The starting design is a 67-residue helical minibinder that lays its second and third helices against the target, an LppP/LprE family lipoprotein from Kytococcus. Every structure and binding effect here is a model's prediction, and none should be taken as an experimental finding.

Target sequence: MRAAAVLGCSTVLAACGAQPDAAPVRASEVPWDAFPEDHGTGSDSRETRCGPTHGRQALADSLPLLRPASGDPAVQWTGAASDYSGYAPCAELSWILVADTGDEPTPHQIMLFHRGHYLGTTLYSPTEYHPQVARVDGSTIRVTYPYPQDGDPADTPSGEAVSTFTWDPAQRRVRHEGDLPPGQS

Starting sequence: MSSLEELYRILENNEISRSVLALAFRIIESAINQAEQFSDWYSEEKLKKIIKEAIERAIAVLKKELQ

A model of the two together, with the target as the first chain:
Amino acid sequence: MRAAAVLGCSTVLAACGAQPDAAPVRASEVPWDAFPEDHGTGSDSRETRCGPTHGRQALADSLPLLRPASGDPAVQWTGAASDYSGYAPCAELSWILVADTGDEPTPHQIMLFHRGHYLGTTLYSPTEYHPQVARVDGSTIRVTYPYPQDGDPADTPSGEAVSTFTWDPAQRRVRHEGDLPPGQS
Amino acid sequence: MSSLEELYRILENNEISRSVLALAFRIIESAINQAEQFSDWYSEEKLKKIIKEAIERAIAVLKKELQ
Repeated sequence: MRAAAVLGCSTVLAACGAQPDAAPVRASEVPWDAFPEDHGTGSDSRETRCGPTHGRQALADSLPLLRPASGDPAVQWTGAASDYSGYAPCAELSWILVADTGDEPTPHQIMLFHRGHYLGTTLYSPTEYHPQVARVDGSTIRVTYPYPQDGDPADTPSGEAVSTFTWDPAQRRVRHEGDLPPGQS
Repeated sequence: MSSLEELYRILENNEISRSVLALAFRIIESAINQAEQFSDWYSEEKLKKIIKEAIERAIAVLKKELQ
């Protein structure tokens, strides 16, 4: 029944024009072009338009996309202790360090952005200690992930894994090199 | 029925707000980007899991609007 209750963008019966093709597709071939409002202004494209000017807005817009830290969808990130100083709306690569509290250990993630558009995170699963991020250039960051080793005091993780993440304009994706903390691969 | 077939049926049979469609699309898009980022390290099984989980999360988002 609710299928008939379109909404606001509704002018209407837009549903008639937006029916997807019934042909089976791979996930990468899902026709997001079937959402015509994304293409309504002619020559404007996502490639020429930068994302939100301010990192707080980029965080707020992207936080719903972030996988829950525990895998439990009832436990959502708040982002209340996040550091968005690494965000730059027009940079080839920029980042936001996401955390709910300033404690350690606690879940941390690093969001990646290309020209202000959210790409995903540097790790599939969160890490428990504060990563250190250094900008190498406009397209590359270096991340040092602390991690605990046997015998470490809780506040003194002695392991480090160092990675670089680079926006690759030819492939239009992030390329990773280096090491990840244990359990990420 | 695969998760992709379920997603198709939800989209075909329901009217969904543009904001919720955009969220569902972005969840899938970010997972594709992460799968490509990890393609040299993760097994094929784990890469498929990343995409399948994203489709399932997108379906959950769409179903929540329909309730």

The binder's second helix runs from target Phe35 past Leu65 to the strand carrying Thr121, and ends with its Trp41 against target His176. From the third helix, Glu53 forms a salt bridge with target Arg67 and a hydrogen bond with target Tyr124. Each step mutates the best design so far, the incumbent.

We begin with serine 30 to arginine and tyrosine 42 to glutamine. In silico, affinity declines. The longer Arg30 reaches target Leu65 and bonds to the backbone of Tyr118, while Gln42 trades packing on the target's tail for a hydrogen bond there. The binder shifts, and the new bonds bring no net gain.

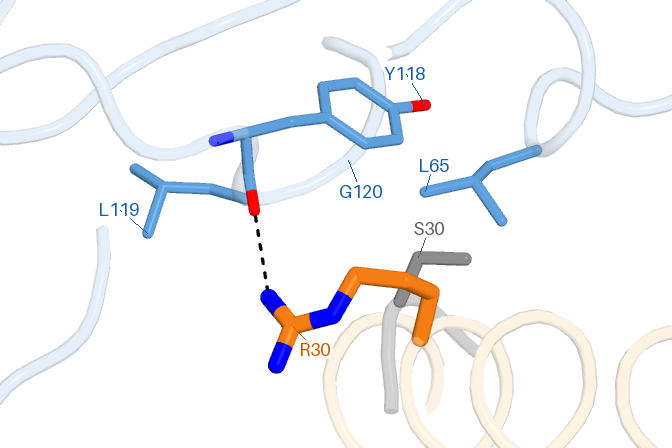
Serine 30 to arginine near target Leu65 and Tyr118, with the old side chain gray, the new one orange and target residues blue. In every panel, a dashed line is a polar contact in that particular model; only those that persist from model to model count as bonds in the text.

Next comes arginine 18 to histidine, in the second helix. Predicted affinity is unaltered, so the incumbent stays. Neither side chain keeps steady contact with the target.

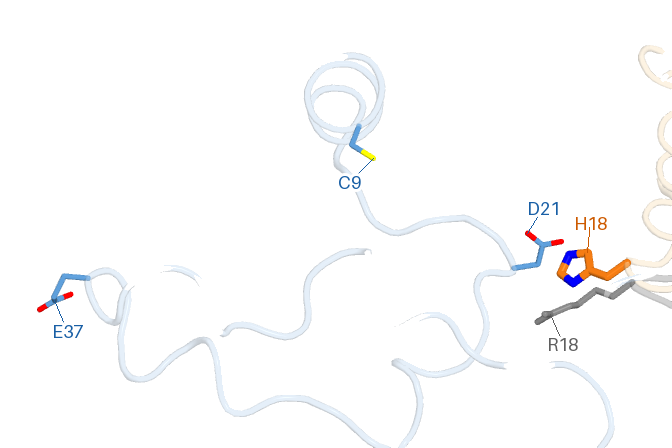
Arginine 18 to histidine, with target Asp21 and Glu37.

Take glutamine 37 to glutamate with glutamate 53 to leucine. Predicted binding suffers badly, and the model cannot place the binder reliably. Gln37 bonds to the backbone of target Thr121, and glutamate lacks its amide donor. Leucine can make neither of Glu53's polar links. Either loss could be responsible.

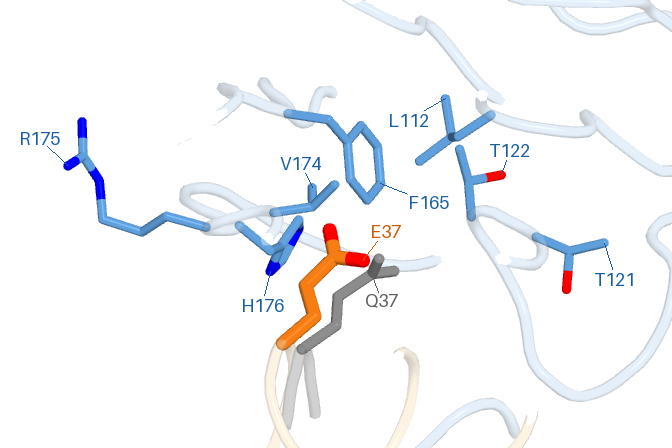
Glutamine 37 to glutamate, with target Thr121 and Val174.

Now we try glutamate 15 to valine and tryptophan 41 to valine. Computed affinity improves, giving a new incumbent. Loop position 15 has no steady contact either way, and Val41 only grazes target His176 and Leu180, where tryptophan rested. The binder shifts and its Phe38 reaches Leu180. Removing bulk may allow better seating, but neither mutation is tested alone.

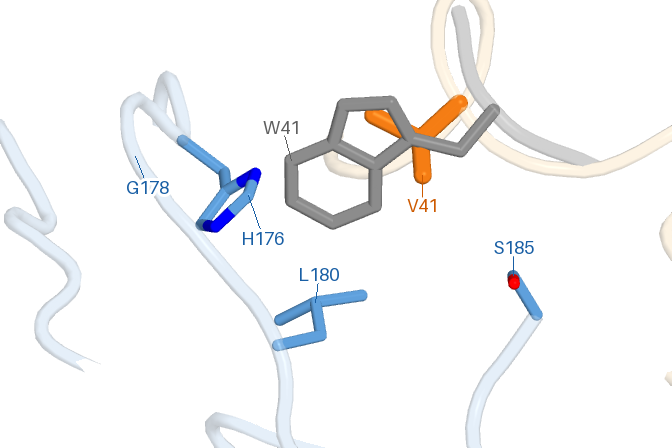
Tryptophan 41 to valine, with target His176 and Leu180.

The next step combines glutamine 34 to threonine and phenylalanine 38 to glycine. Predicted affinity is severely compromised, with no dependable pose. Threonine is probably too short for Gln34's hydrogen bonds to target Thr121 and Leu123. Glycine removes the ring lying on target Thr122, His176 and Leu180, and tends to weaken helices.

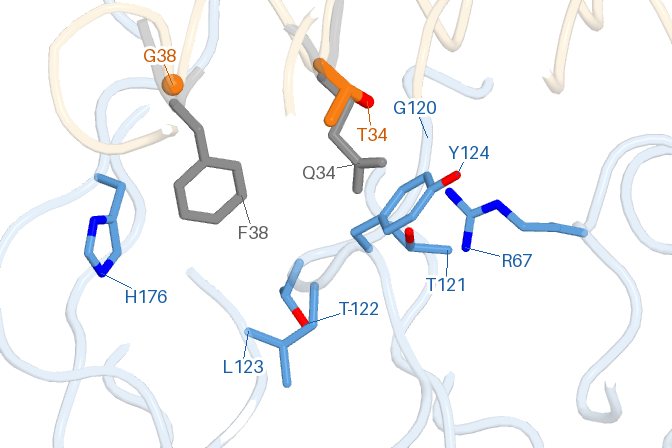
Glutamine 34 to threonine and phenylalanine 38 to glycine, with target Thr121, Thr122 and Leu123.

Consider glutamine 37 to arginine, lysine 46 to arginine and glutamate 53 to methionine. Modelled binding suffers heavily, and the placement becomes uncertain. Arginine may be too bulky where Gln37 sits against target Phe165 and Val174, and methionine gives up Glu53's bond to target Tyr124. Lys46, in the third helix, makes only glancing contact.

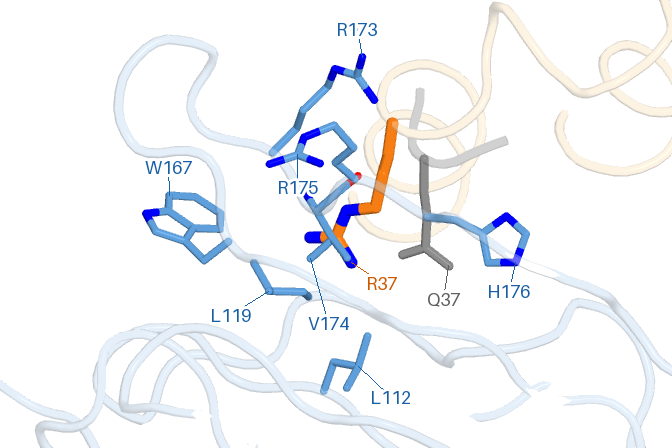
Glutamine 37 to arginine, with target Leu119 and Val174.

We turn to phenylalanine 38 to methionine. In silico, affinity improves, and this variant becomes the incumbent. The binder adopts a different pose, with position 38 leaving target Thr122, His176 and Leu180 for Leu119, Gly120 and Val174. A flexible hydrophobic chain plausibly fits this strand surface better than a rigid ring.

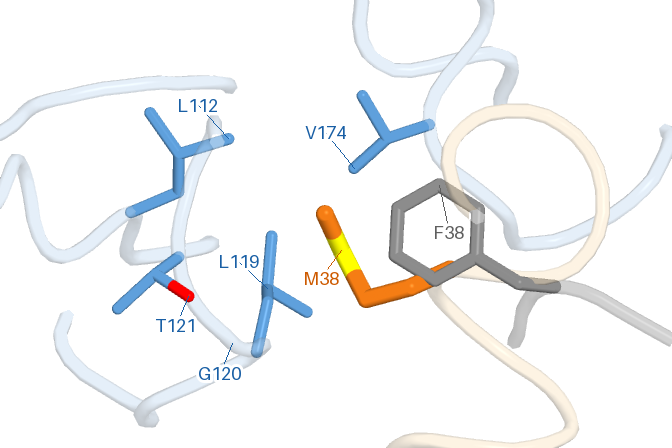
Phenylalanine 38 to methionine, with target Leu119, Gly120 and Val174.

Then come arginine 18 to serine, tyrosine 42 to isoleucine and lysine 46 to methionine. Predicted affinity is badly compromised, and no convincing pose emerges. In the incumbent, the binder's loop residue Tyr42 now bonds to target Arg67 and Thr121 and leans on Tyr124. Isoleucine has no hydroxyl, making it a suspect. However, Arg18 also lies against target Gln19 and Pro20, and Lys46 against Tyr124.

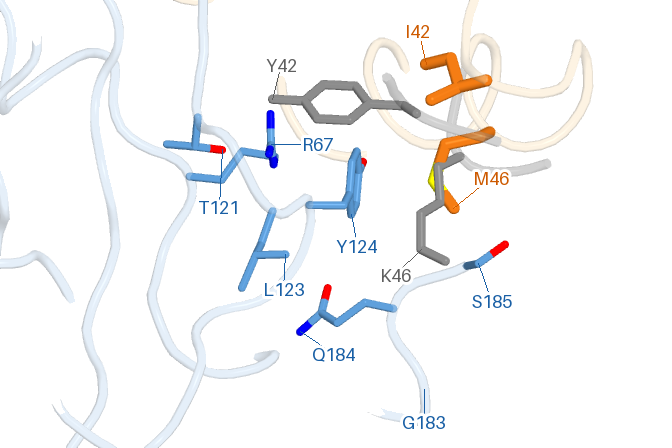
Tyrosine 42 to isoleucine and lysine 46 to methionine, with target Arg67, Thr121 and Tyr124.

Here is glutamate 53 to isoleucine on its own. Predicted binding suffers greatly, again without a trustworthy pose. Isoleucine cannot accept the hydrogen bond from target Tyr124. All three hydrophobic replacements at this position accompany a collapse, and this isolated one suggests that the carboxylate matters.

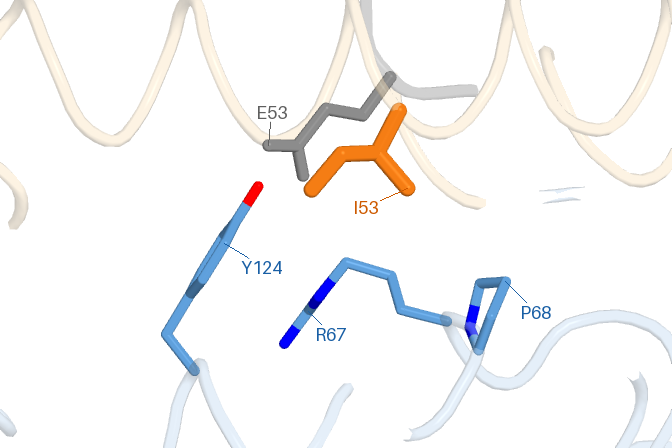
Glutamate 53 to isoleucine, with target Arg67 and Tyr124.

We move to arginine 18 to glutamine with serine 39 to tyrosine. Computed affinity is on par with the incumbent, which stays. Gln18 only brushes the target's N-terminal region, and Tyr39 replaces a hydrogen bond to target Arg173 with packing. The binder's Asp40 gains a salt bridge to Arg173 but leaves Arg175, so the exchanges may cancel.

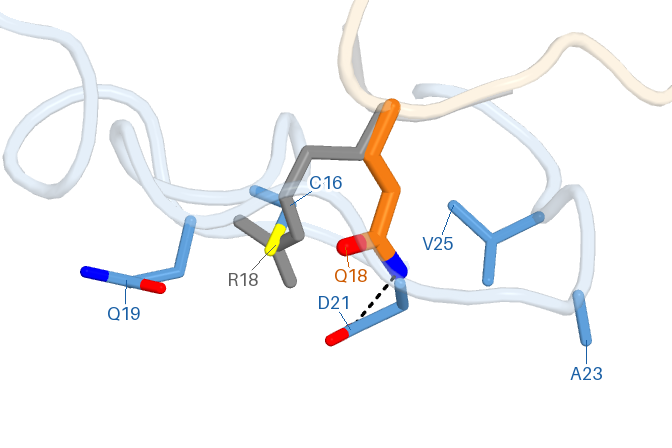
Arginine 18 to glutamine, with target Gln19 and Val25.

Now take arginine 26 to serine and valine 41 to isoleucine. Predicted affinity is compromised. Arg26 spans to target Leu65 and the backbone of Asp61, whereas the short serine bonds to target Arg135 instead. Ile41 loses valine's seat on target Phe165, Val174 and His176. The binder shifts, and its Gln34 and Gln37 lose hydrogen bonds too.

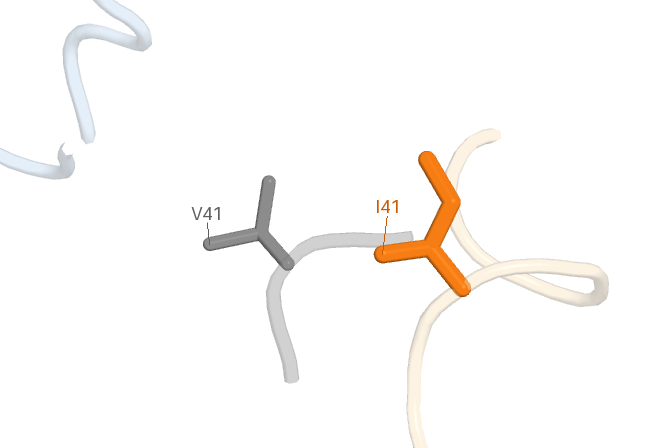
Valine 41 to isoleucine, with no target residue close enough to draw.

The next mutations are isoleucine 16 to phenylalanine, lysine 46 to glutamate and alanine 60 to valine. Modelled binding improves, and all three carry forward. Phe16 pairs backbone to backbone with target Val25, while the binder's Val15 and Leu21 gain contacts on target Arg26 and Ala27. Glu46 stays on target Tyr124, and Val60 on target Pro73 and Ala74. The newly engaged loop may explain the gain, though no single mutation can be credited.

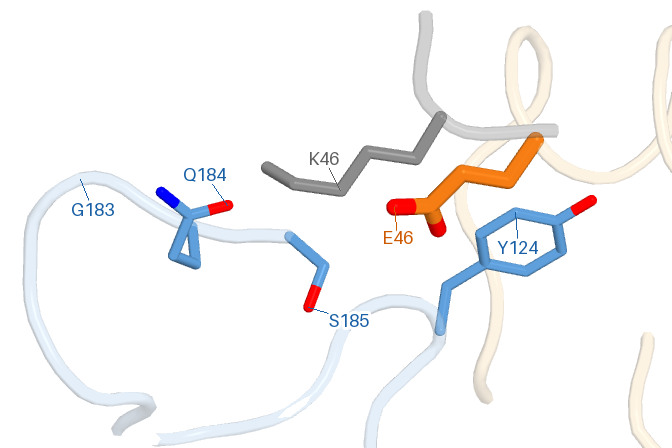
Lysine 46 to glutamate, with target Tyr124 and Ser185.

We return to position 18 with arginine 18 to glutamate. In silico, affinity matches the incumbent, which is retained. The contact with target Asp21 goes, Glu18 just skims target Val25, and the binder's Arg57 changes partners. Even a charge reversal seems tolerated here.

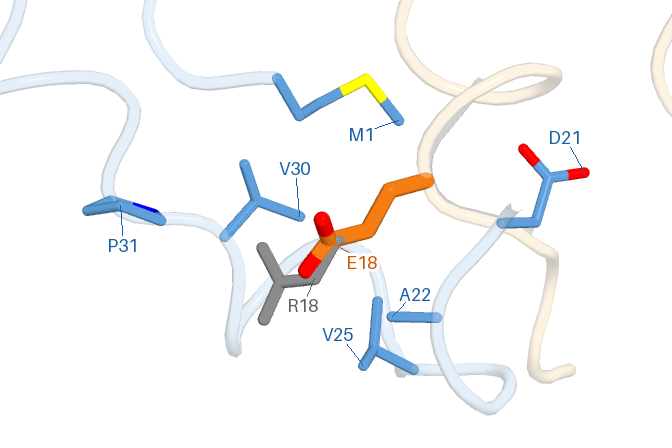
Arginine 18 to glutamate, with target Asp21 and Val25.

Consider serine 17 to aspartate, valine 41 to tryptophan and tyrosine 42 to threonine. Predicted affinity is unaltered, so none is kept. Position 17 remains peripheral. Thr42 loses tyrosine's bonds to target Arg67 and Thr121, but Trp41 spreads onto target His176 and Leu180 and bonds to the Thr122 backbone, perhaps compensating. So Tyr42 is replaceable in some settings, and bulk at 41 is not always a liability.

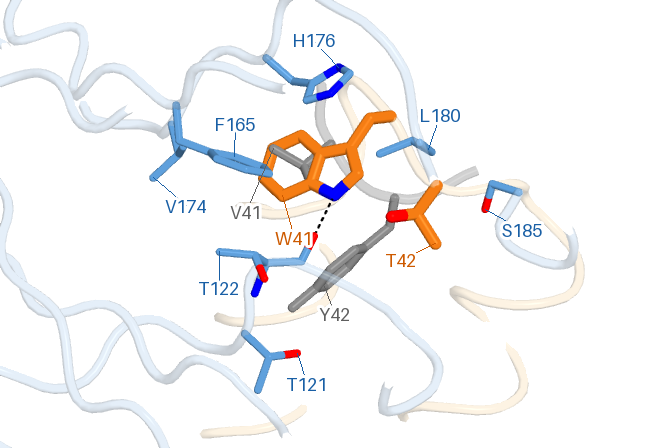
Valine 41 to tryptophan and tyrosine 42 to threonine, with target Thr121, Thr122 and His176.

Next is glutamate 29 to serine, in the second helix. Predicted binding is unaffected, and the incumbent stands. Neither residue engages the target steadily.

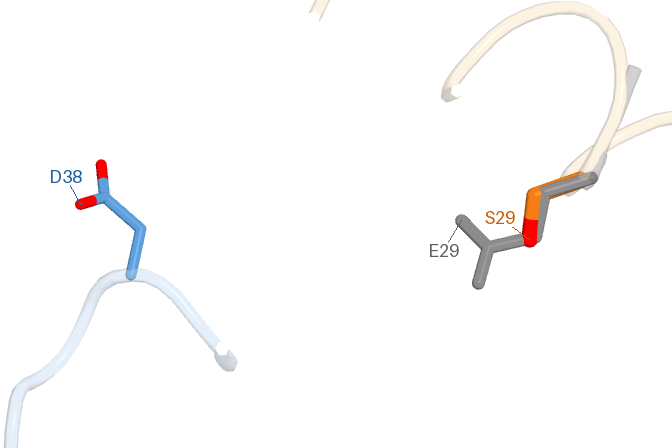
Glutamate 29 to serine, with target Asp38.

Now come phenylalanine 16 to glycine, glutamate 46 to glutamine and lysine 49 to aspartate. Computed affinity declines. The backbone pairing with target Val25 disappears, along with nearby contacts to target Pro24, Arg26 and Ala27, and the pose shifts. Glycine could form that bond, but its flexibility may loosen the loop. Gln46 keeps its hold on target Tyr124, while the shorter Asp49 scarcely reaches it, another possible cost.

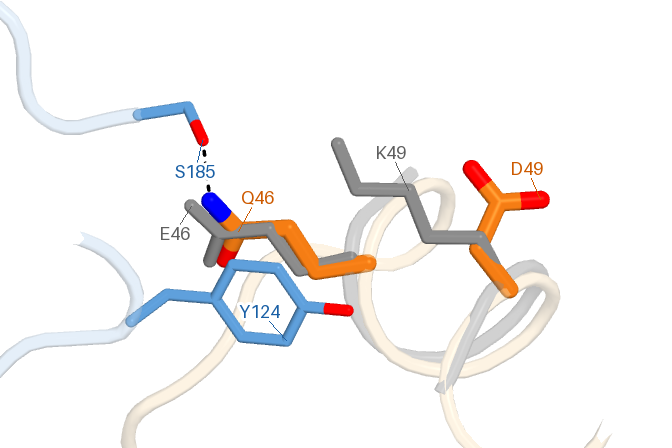
Glutamate 46 to glutamine and lysine 49 to aspartate, with target Tyr124 and Ser185.

Take alanine 22 to isoleucine, in the second helix. Predicted affinity is unaltered, and the mutation is set aside. Both residues rest on target Phe35. The binder's Leu21 picks up target Val30 and its Asp40 forms a salt bridge with target Arg175, but the contacts do not explain why this brings no benefit.

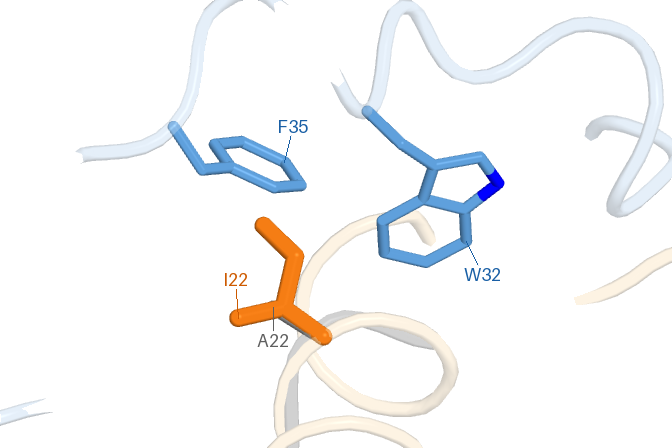
Alanine 22 to isoleucine, with target Trp32 and Phe35.

The best design overall carries Val15, Phe16, Met38, Val41, Glu46 and Val60. It is predicted to bind far better than the start, with a confidently modelled interface.

Its sequence: MSSLEELYRILENNVFSRSVLALAFRIIESAINQAEQMSDVYSEEELKKIIKEAIERAIVVLKKELQ

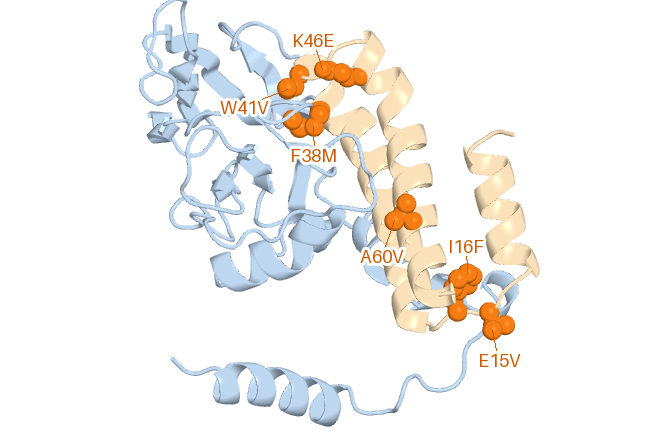
The final complex, with the target pale blue, the binder pale orange and the mutated side chains as orange spheres.

So what does this target want? The predictions favor a flexible hydrophobic side chain at binder position 38, against target Leu119, Gly120 and Val174, and glutamate at 53, bonding to target Tyr124. These have the clearest evidence, from single mutations.

More tentatively, they favor glutamines at 34 and 37 for hydrogen bonds to target Arg67 and the Leu119 backbone, a long arginine at 26 across target Leu65, and a loop around Phe16 that pairs with target Val25. Binder positions 41 and 42 seem best chosen together, since valine with tyrosine and tryptophan with threonine fare similarly. Positions 18, 22 and 29 show room for variation.

Above all, the predictions argue against a hydrophobic residue at 53, and less firmly against glycine at 16 or 38. They also caution against judging a mutation by its new contacts alone, because the whole binder can shift in response.